# Mutating an antibody against an IclR-type helix-turn-helix protein

A glutamate on a target loop sits among several heavy-chain side chains of the starting antibody. The target is an HTH iclR-type domain-containing protein from unclassified Acidobacteriota, and the binder is an antibody Fv. All structures and outcomes here are computed predictions, not laboratory measurements.

Target sequence: MARVPHYKTNVSPYRVQVLDRALAALAILANNSSDCRLAELCPALKLHKSTVHRLMMVLEQHRLVVKNPETGRYRLG

Starting design: VH: EVQLQQSGPELEKPGASVKISCMASGYTFTDSVMNWVKQSNGKSLEWIGNIYPKTGRTRYNQKFKDKATLTVDKSSSTAYMQLKSLTSEDSAVYYCARWDVRDEDSDPFDYWGQGTSVTVSS VL: DIVMTQSPATLSVTPGDRVSLSCRASQSIFDSVHWYQQKSHESPRLLIKYATQTVIPSRFSGSGSGSDFTLSINSVEPEDVGVYYCQNTRGSPYTFGSGTKLEIK

Backbone model:
Amino acid sequence: MARVPHYKTNVSPYRVQVLDRALAALAILANNSSDCRLAELCPALKLHKSTVHRLMMVLEQHRLVVKNPETGRYRLG
Amino acid sequence: EVQLQQSGPELEKPGASVKISCMASGYTFTDSVMNWVKQSNGKSLEWIGNIYPKTGRTRYNQKFKDKATLTVDKSSSTAYMQLKSLTSEDSAVYYCARWDVRDEDSDPFDYWGQGTSVTVSS
Amino acid sequence: DIVMTQSPATLSVTPGDRVSLSCRASQSIFDSVHWYQQKSHESPRLLIKYATQTVIPSRFSGSGSGSDFTLSINSVEPEDVGVYYCQNTRGSPYTFGSGTKLEIK
């Protein structure tokens, strides 16, 4: 887990939304004791299923997640 | 049309083994996981385990790990379950049921075999 | 193992009644519950997947999330006689409830 230094400003101008979403997805998978379906990730991320699916495809390409071919559920790679 | 045709009824003695077949047709056998379910006394349903024909990988309910062995023959699109060391507790109807795992939105256990009755004489 | 508790064990109804069958999981399973109908001398038949998703257009509907689930039959007909099972698939092993037998008075 990376630690970011605190600054006095209450606003961060350097938000990259797609990166935040991908890191949040990884955090959810890291905190679960079992694999997750896309349908479980959607409400936790507050994203539409098609968006979560695209995120998972990219994360799988980079081997950060693995889809279990026997259940269709995702876990950390 | 998808069909799962199971082998016929078995009458066996205690201590014997039996091998039940489940022949699949109407779909690509390697695209779905094959599950096995025991029904005791006409009501109680228990998941025994499953096998993924594409890889041969099996998963077992721990209760059945030392009782059942799941295999497949991809060339005949047939799944098998062997039950060993039979006792009267193994008398039941056994079902095969598939789950297409290519799509998260697929229907779980959407097709079942007709069931195979196994009777273990006392 | 996740225990699936169904109630009532037997439900006697009159044709036309709206009925509800309960299924409770011993821990949260989100929506990983499916409902099956088994008529006498038949294999189970999938009715509802993932708590609420209708597989075949019918008088059956599902509701609930987490650990409390309900199968509803809008207007019971004589051909609905049978046993109804819920099934957990959240993890291994998959587990079934003990069933609710539906019968006509």

H: and L: mark the antibody's heavy and light chains, each numbered sequentially; unprefixed residues belong to the target. That glutamate, Glu70, meets H:Val33, H:Tyr52, H:Arg57 and H:Val101, while the light chain faces Arg37, Glu40 and Arg73. Each mutant is compared with the reference, the best design so far.

## H:Arg59Val and L:Gly91Asn

H:Arg59 in CDR-H2 grazes Glu70 and Thr71, and L:Gly91 in CDR-L3 has no stable contact. The mutant ranks higher and becomes the reference. H:Val59 only brushes Glu70, but L:Asn91 hydrogen-bonds to Ser34, H:Val101 reaches Thr71, and the H:Arg102 backbone bonds to Lys67. The added amide may help, though neither mutation is tested alone.

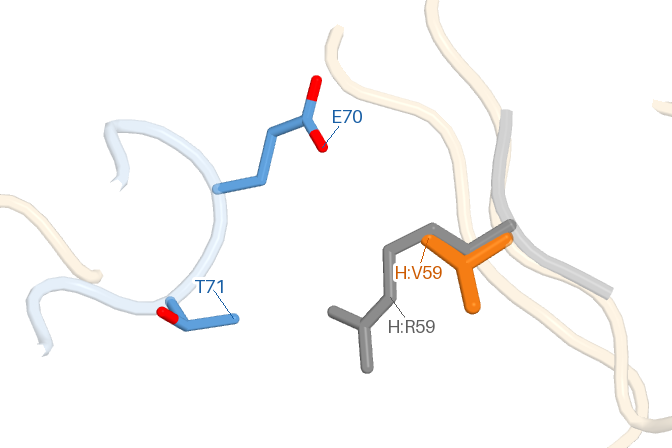
H:Arg59Val near Glu70 and Thr71, with the old side chain gray, the new one orange and target residues blue. Only one of the repeated predictions is pictured each time, with dashes for its possible hydrogen bonds; only those that persist from model to model count as bonds in the text.

## H:Asp107Glu

H:Asp107 in CDR-H3 has no lasting hold on the target. Lengthening it is predicted to impair binding. The glutamate finds no partner either. H:Asp105 gains a salt bridge to Arg37, but the recent Thr71 and Lys67 contacts disappear, suggesting an unsettled loop.

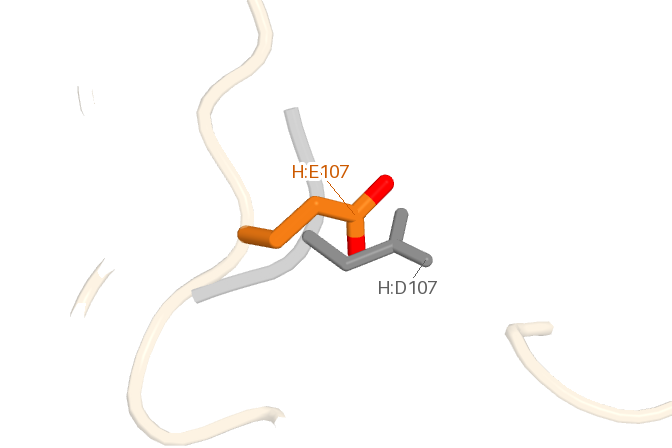
H:Asp107Glu, with no target residue close enough to draw.

## L:Ser92Leu

L:Ser92 in CDR-L3 makes no steady contact. This mutant ranks lower. Leucine packs against Thr71, but H:Tyr52 loses Glu70 and L:Asp31 approaches the similarly charged Glu40. These changes may outweigh the new packing.

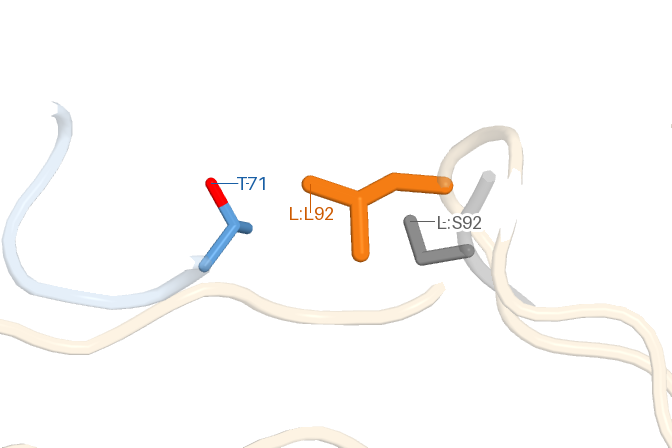
L:Ser92Leu beside Thr71.

## H:Val101Asn and H:Arg102Tyr

In CDR-H3, H:Val101 rests against Glu70 and Thr71, and the H:Arg102 backbone bonds to Lys67. The pair is far inferior by the score. No reliable pose emerges, so the cause cannot be traced to either mutation.

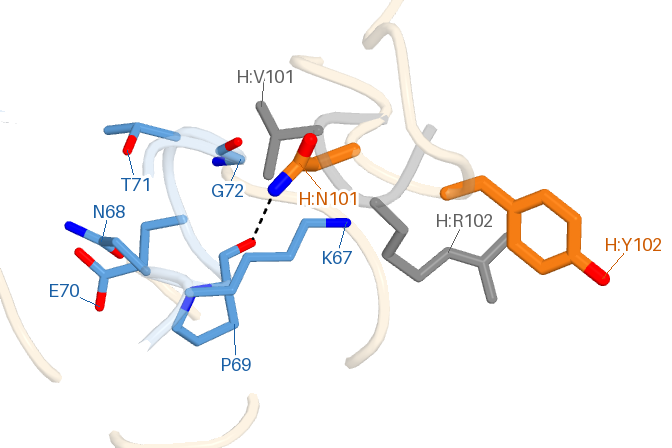
H:Val101Asn and H:Arg102Tyr beside target residues Lys67 through Gly72.

## H:Asp107Glu and H:Pro108Phe

Neither H:Asp107 nor H:Pro108 steadily touches the target. Together the mutations are predicted to improve binding, and both enter the reference.

The pose shifts, and H:Glu107 packs on Thr71 and forms a salt bridge with Arg73. H:Trp99 bonds to the Glu70 backbone, and H:Asp105 and L:Ser32 engage Arg37, although H:Val101, H:Arg102 and H:Glu104 lose contacts. Since the glutamate alone ranks lower, H:Phe108 makes the difference without a stable contact of its own. Replacing the rigid proline may let the loop bring the acid to Arg73.

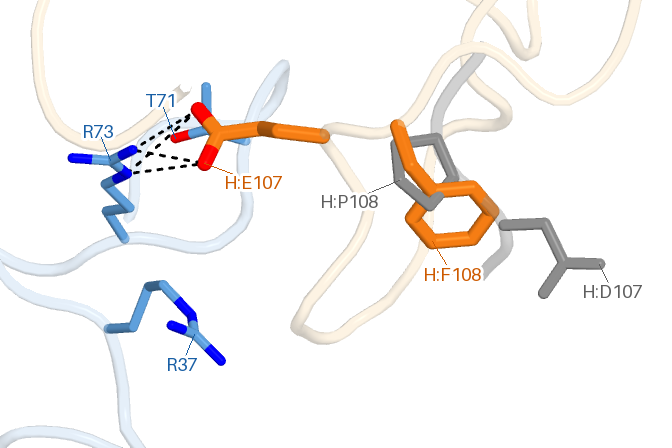
H:Asp107Glu and H:Pro108Phe near Arg37, Thr71 and Arg73, with the old binder laid onto the new pose.

## L:Phe30Gly

L:Phe30 in CDR-L1 lies against Ala39, Glu40 and Pro43. The glycine mutant ranks much lower. The position loses its contacts, and H:Glu104 loses its salt bridge to Lys49. The ring probably supplies useful packing against this helix.

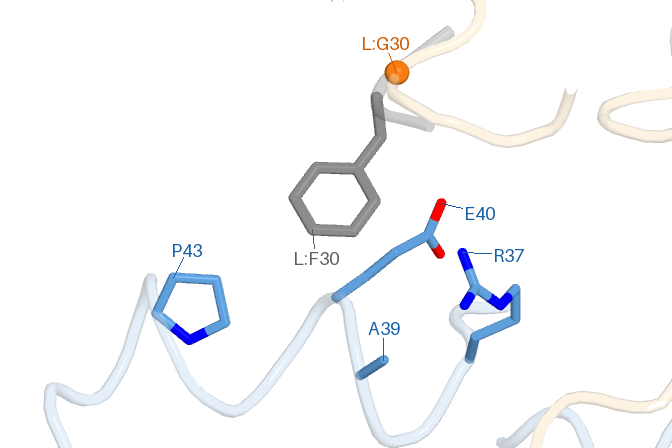
L:Phe30Gly near Arg37, Ala39, Glu40 and Pro43.

## L:Phe30Ile and L:Asn91Ser

L:Phe30 covers that same patch, while L:Asn91 bonds to Ser34. By the score, this mutant is inferior. Isoleucine packs only on Glu40, serine merely skims Ser34, and L:Ser32 releases Arg37. Either smaller side chain may lack the necessary reach.

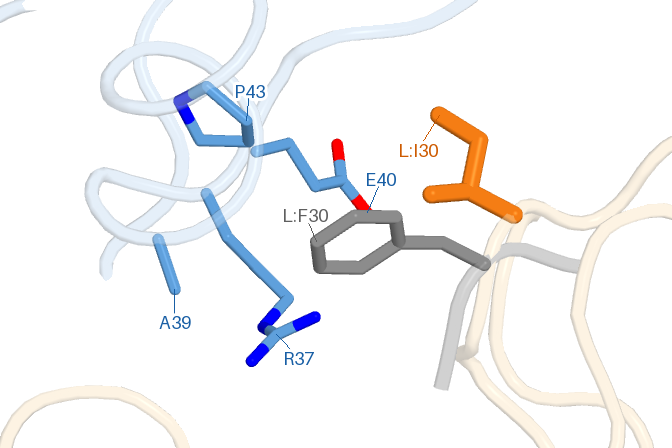
L:Phe30Ile near Ala39, Glu40 and Pro43.

## H:Ser106Tyr

H:Ser106 in CDR-H3 hydrogen-bonds to the Thr71 backbone. Tyrosine is predicted to impair binding severely. Yet it packs on Glu70 and Thr71 and bonds to the backbones of Thr71 and Gly72. The contacts do not explain the result, and a richer interface need not rank higher.

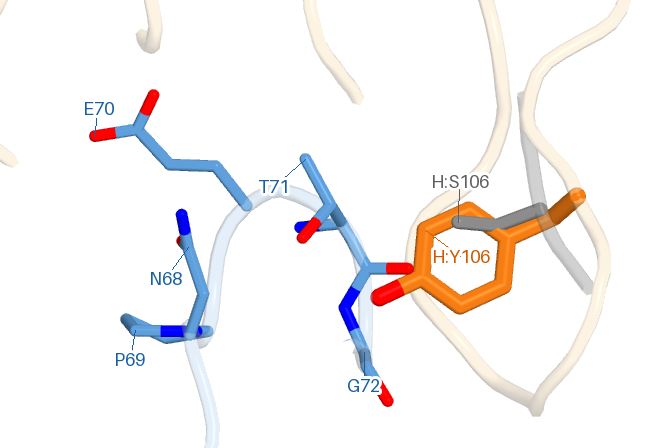
H:Ser106Tyr beside target residues Asn68 through Gly72.

## H:Asp105Gly

H:Asp105 in CDR-H3 forms a salt bridge with Arg37. Removing its side chain gives a lower rank. Glycine hardly reaches Arg37, and L:Ser32 also loses its bond there, suggesting that the carboxylate helps position the arginine for both chains.

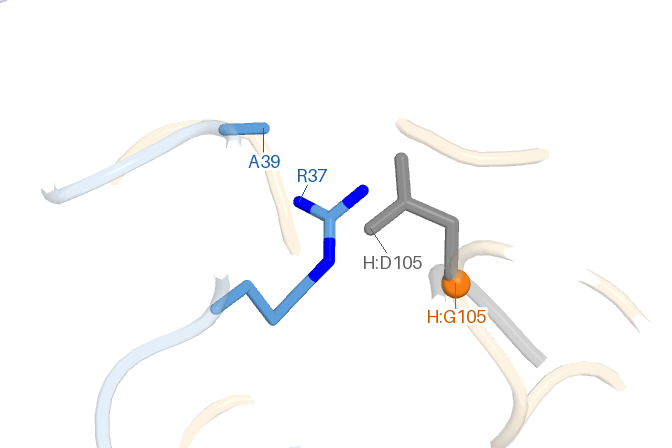
H:Asp105Gly near Arg37 and Ala39.

## L:Phe30Thr and L:Arg90Leu

L:Phe30 packs on the helix. L:Arg90 in CDR-L3 pairs with Glu40 and hydrogen-bonds to Ser34, Asp35 and Arg73, despite the last one's like charge. The mutant ranks far lower. Its pose is uncertain; losing the ring, the polar network or both could be responsible.

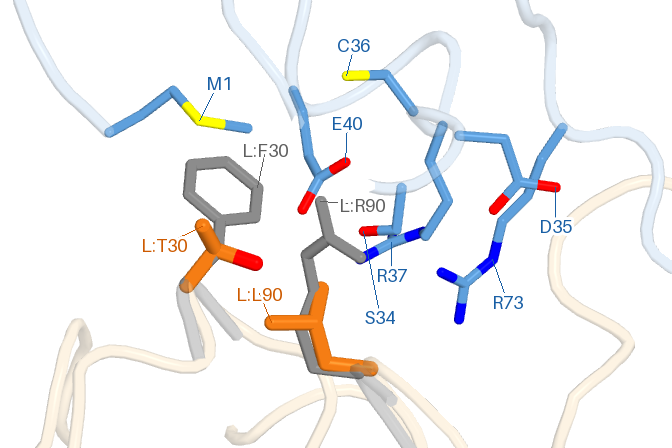
L:Phe30Thr and L:Arg90Leu near Ser34, Asp35, Glu40 and Arg73, with the mutant laid onto the reference pose.

## H:Tyr52Phe and L:Phe30Tyr

H:Tyr52 in CDR-H2 leans on Glu70, and L:Phe30 on Ala39, Glu40 and Pro43. Removing one hydroxyl and adding another is predicted to impair binding. H:Phe52 packs on Pro69 and Glu70, L:Tyr30 retains only Glu40, and H:Glu104 trades Lys49 for Lys67. Reduced helix packing may contribute, but the mutations' effects cannot be separated.

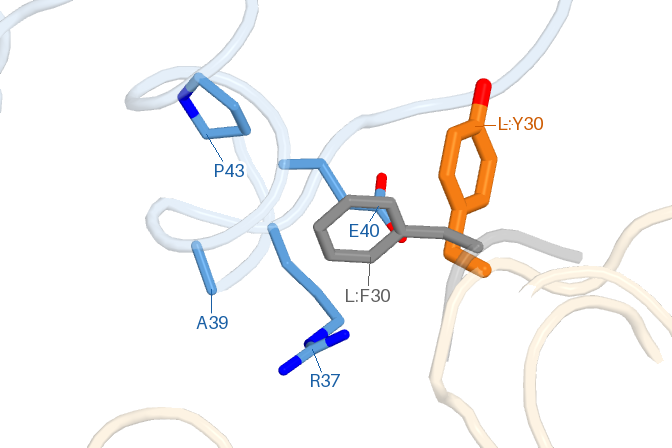
L:Phe30Tyr near Ala39, Glu40 and Pro43.

## H:Asp105Tyr and L:Asp31Tyr

H:Asp105 and L:Asp31, in CDR-L1, both form salt bridges with Arg37. The tyrosine pair is greatly inferior by the score. In a shifted pose, H:Tyr105 brushes Lys49 and L:Tyr31 packs on Pro43 and Ala44. H:Glu107 moves to Arg37, and H:Val33 and H:Trp99 release Glu70. Neutral rings seem poor substitutes for acids around this arginine.

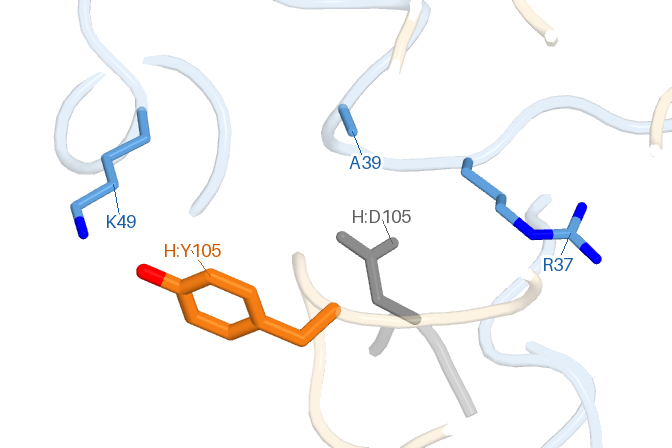
H:Asp105Tyr near Arg37, Ala39 and Lys49.

## H:Val101Thr and H:Asp103Tyr

H:Val101 now only grazes Pro69 and Glu70, and H:Asp103 bonds to Lys67 through its backbone. The mutant ranks about level, so the reference stays. Threonine packs on Glu70, tyrosine has no stable contact, and H:Asp105 gains a salt bridge to Lys49. Gains and losses may cancel.

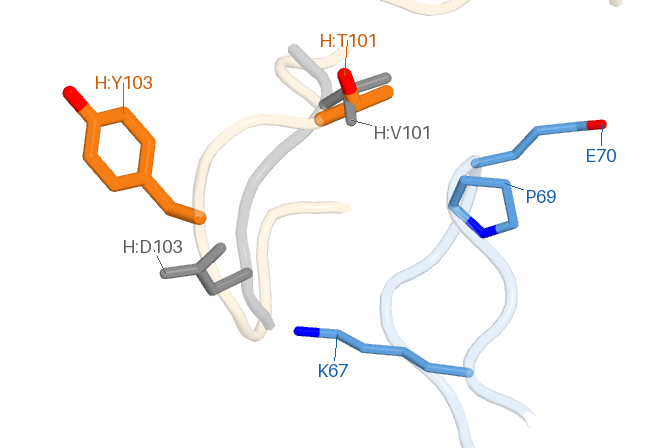
H:Val101Thr and H:Asp103Tyr near Lys67, Pro69 and Glu70.

## H:Ser106Thr and L:Ser32Arg

H:Ser106 bonds to the Thr71 backbone, and L:Ser32 in CDR-L1 to Arg37. A large loss of binding is predicted. No dependable pose results. An arginine facing Arg37 could be repelled, though the branched threonine may also fit poorly.

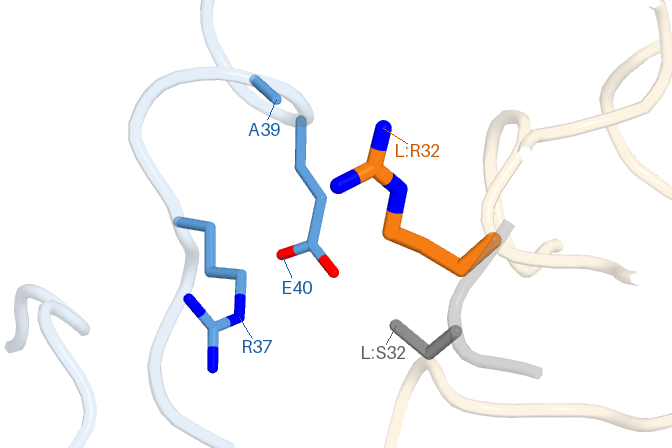
L:Ser32Arg near Arg37, Ala39 and Glu40.

## L:Ser92Leu with H:Glu107 and H:Phe108 present

L:Ser92 still lacks a steady contact. This time the mutant is superior by the score and becomes the reference. Leucine has no stable target contact either, but H:Trp99 now packs on Thr71. The benefit appears indirect and dependent on the altered CDR-H3, since the same mutation ranks lower without it.

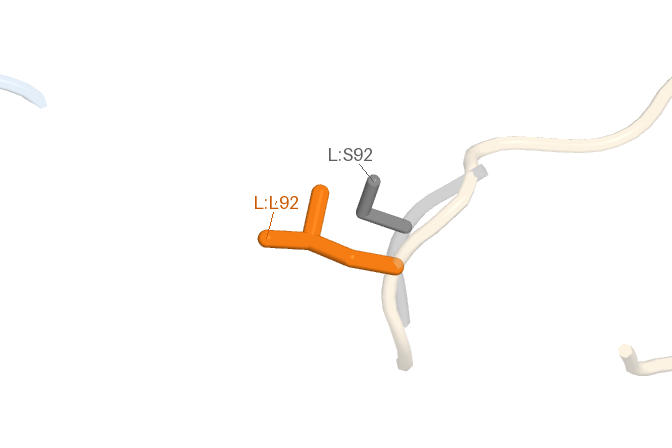
L:Ser92Leu, with no target residue close enough to draw.

## H:Glu107Asp and L:Asn91Gly

H:Glu107 packs on Thr71 and pairs with Arg73, while L:Asn91 now just skims Ser34. Restoring both starting residues ranks far lower. Aspartate keeps the salt bridge but loses Thr71, and glycine remains barely in touch with Ser34. The bonds from L:Ser32 to Arg37 and L:Arg90 to Ser34 vanish. Charge alone seems insufficient: the glutamate's length, the asparagine's support of its loop, or both may matter.

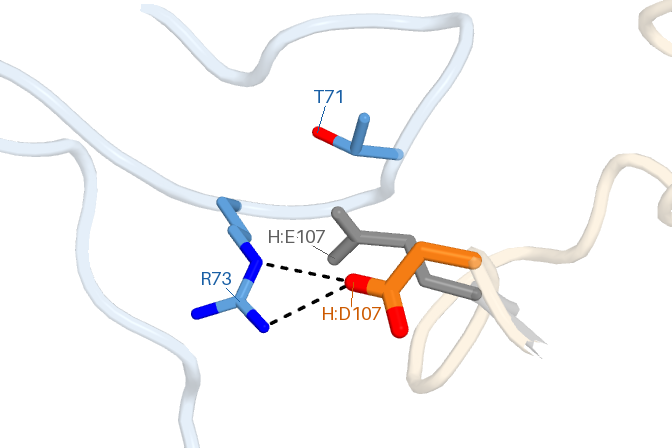
H:Glu107Asp near Thr71 and Arg73.

## H:Arg57Asn and L:Arg90Asn

H:Arg57 in CDR-H2 packs and pairs with Glu70, and L:Arg90 holds Glu40 and its polar network. These mutations are predicted to impair binding greatly. The pose cannot be placed with confidence. Short, neutral asparagines cannot form either salt bridge, a plausible cause, though each one's share is unknown.

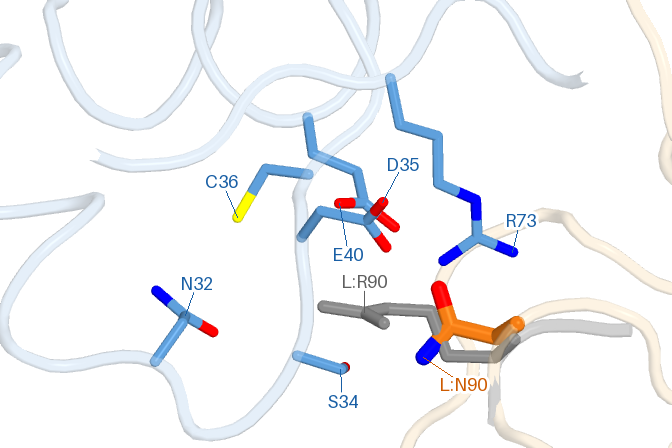
L:Arg90Asn near Ser34, Asp35, Glu40 and Arg73, with the mutant laid onto the reference pose.

## What the target wants from a binder

The best design carries H:Arg59Val, H:Asp107Glu, H:Pro108Phe, L:Gly91Asn and L:Ser92Leu. It ranks far above the start, with a confidently predicted interface.

Final design: VH: EVQLQQSGPELEKPGASVKISCMASGYTFTDSVMNWVKQSNGKSLEWIGNIYPKTGRTVYNQKFKDKATLTVDKSSSTAYMQLKSLTSEDSAVYYCARWDVRDEDSEFFDYWGQGTSVTVSS VL: DIVMTQSPATLSVTPGDRVSLSCRASQSIFDSVHWYQQKSHESPRLLIKYATQTVIPSRFSGSGSGSDFTLSINSVEPEDVGVYYCQNTRNLPYTFGSGTKLEIK

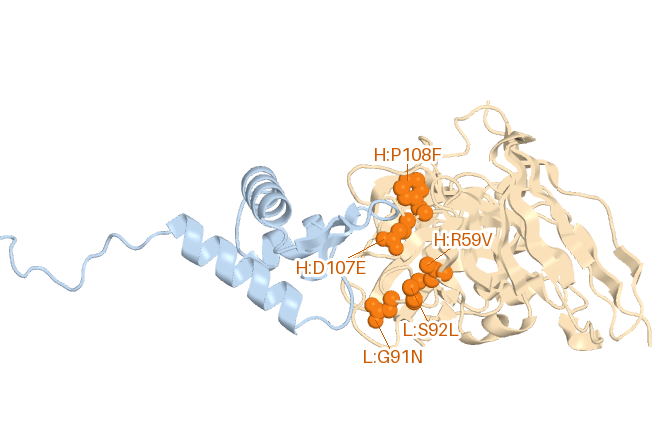
The final complex, with the target pale blue, the binder pale orange and the mutated side chains as orange spheres.

The predictions favor matching the target's charges. Arg37 takes the acids H:Asp105 and L:Asp31, a hydroxyl from L:Ser32 and packing from L:Tyr50. Arg73 pairs with H:Glu107, and Lys49 with H:Glu104. Glu70 and Glu40 pair with H:Arg57 and L:Arg90, although these arginines are tested only alongside other mutations.

The predictions also favor phenylalanine at L:30 against the Glu40 helix, and a small serine at H:106 beside Thr71. H:Val33, H:Tyr52 and H:Trp99 complete the hold on Glu70 and Thr71. H:Phe108 and L:Leu92 seem to help indirectly, and only in the combinations described.

They disfavor removing the acids around Arg37 or the paired arginines, shrinking L:30, adding bulk at H:106 and, less certainly, placing a positive charge at L:32.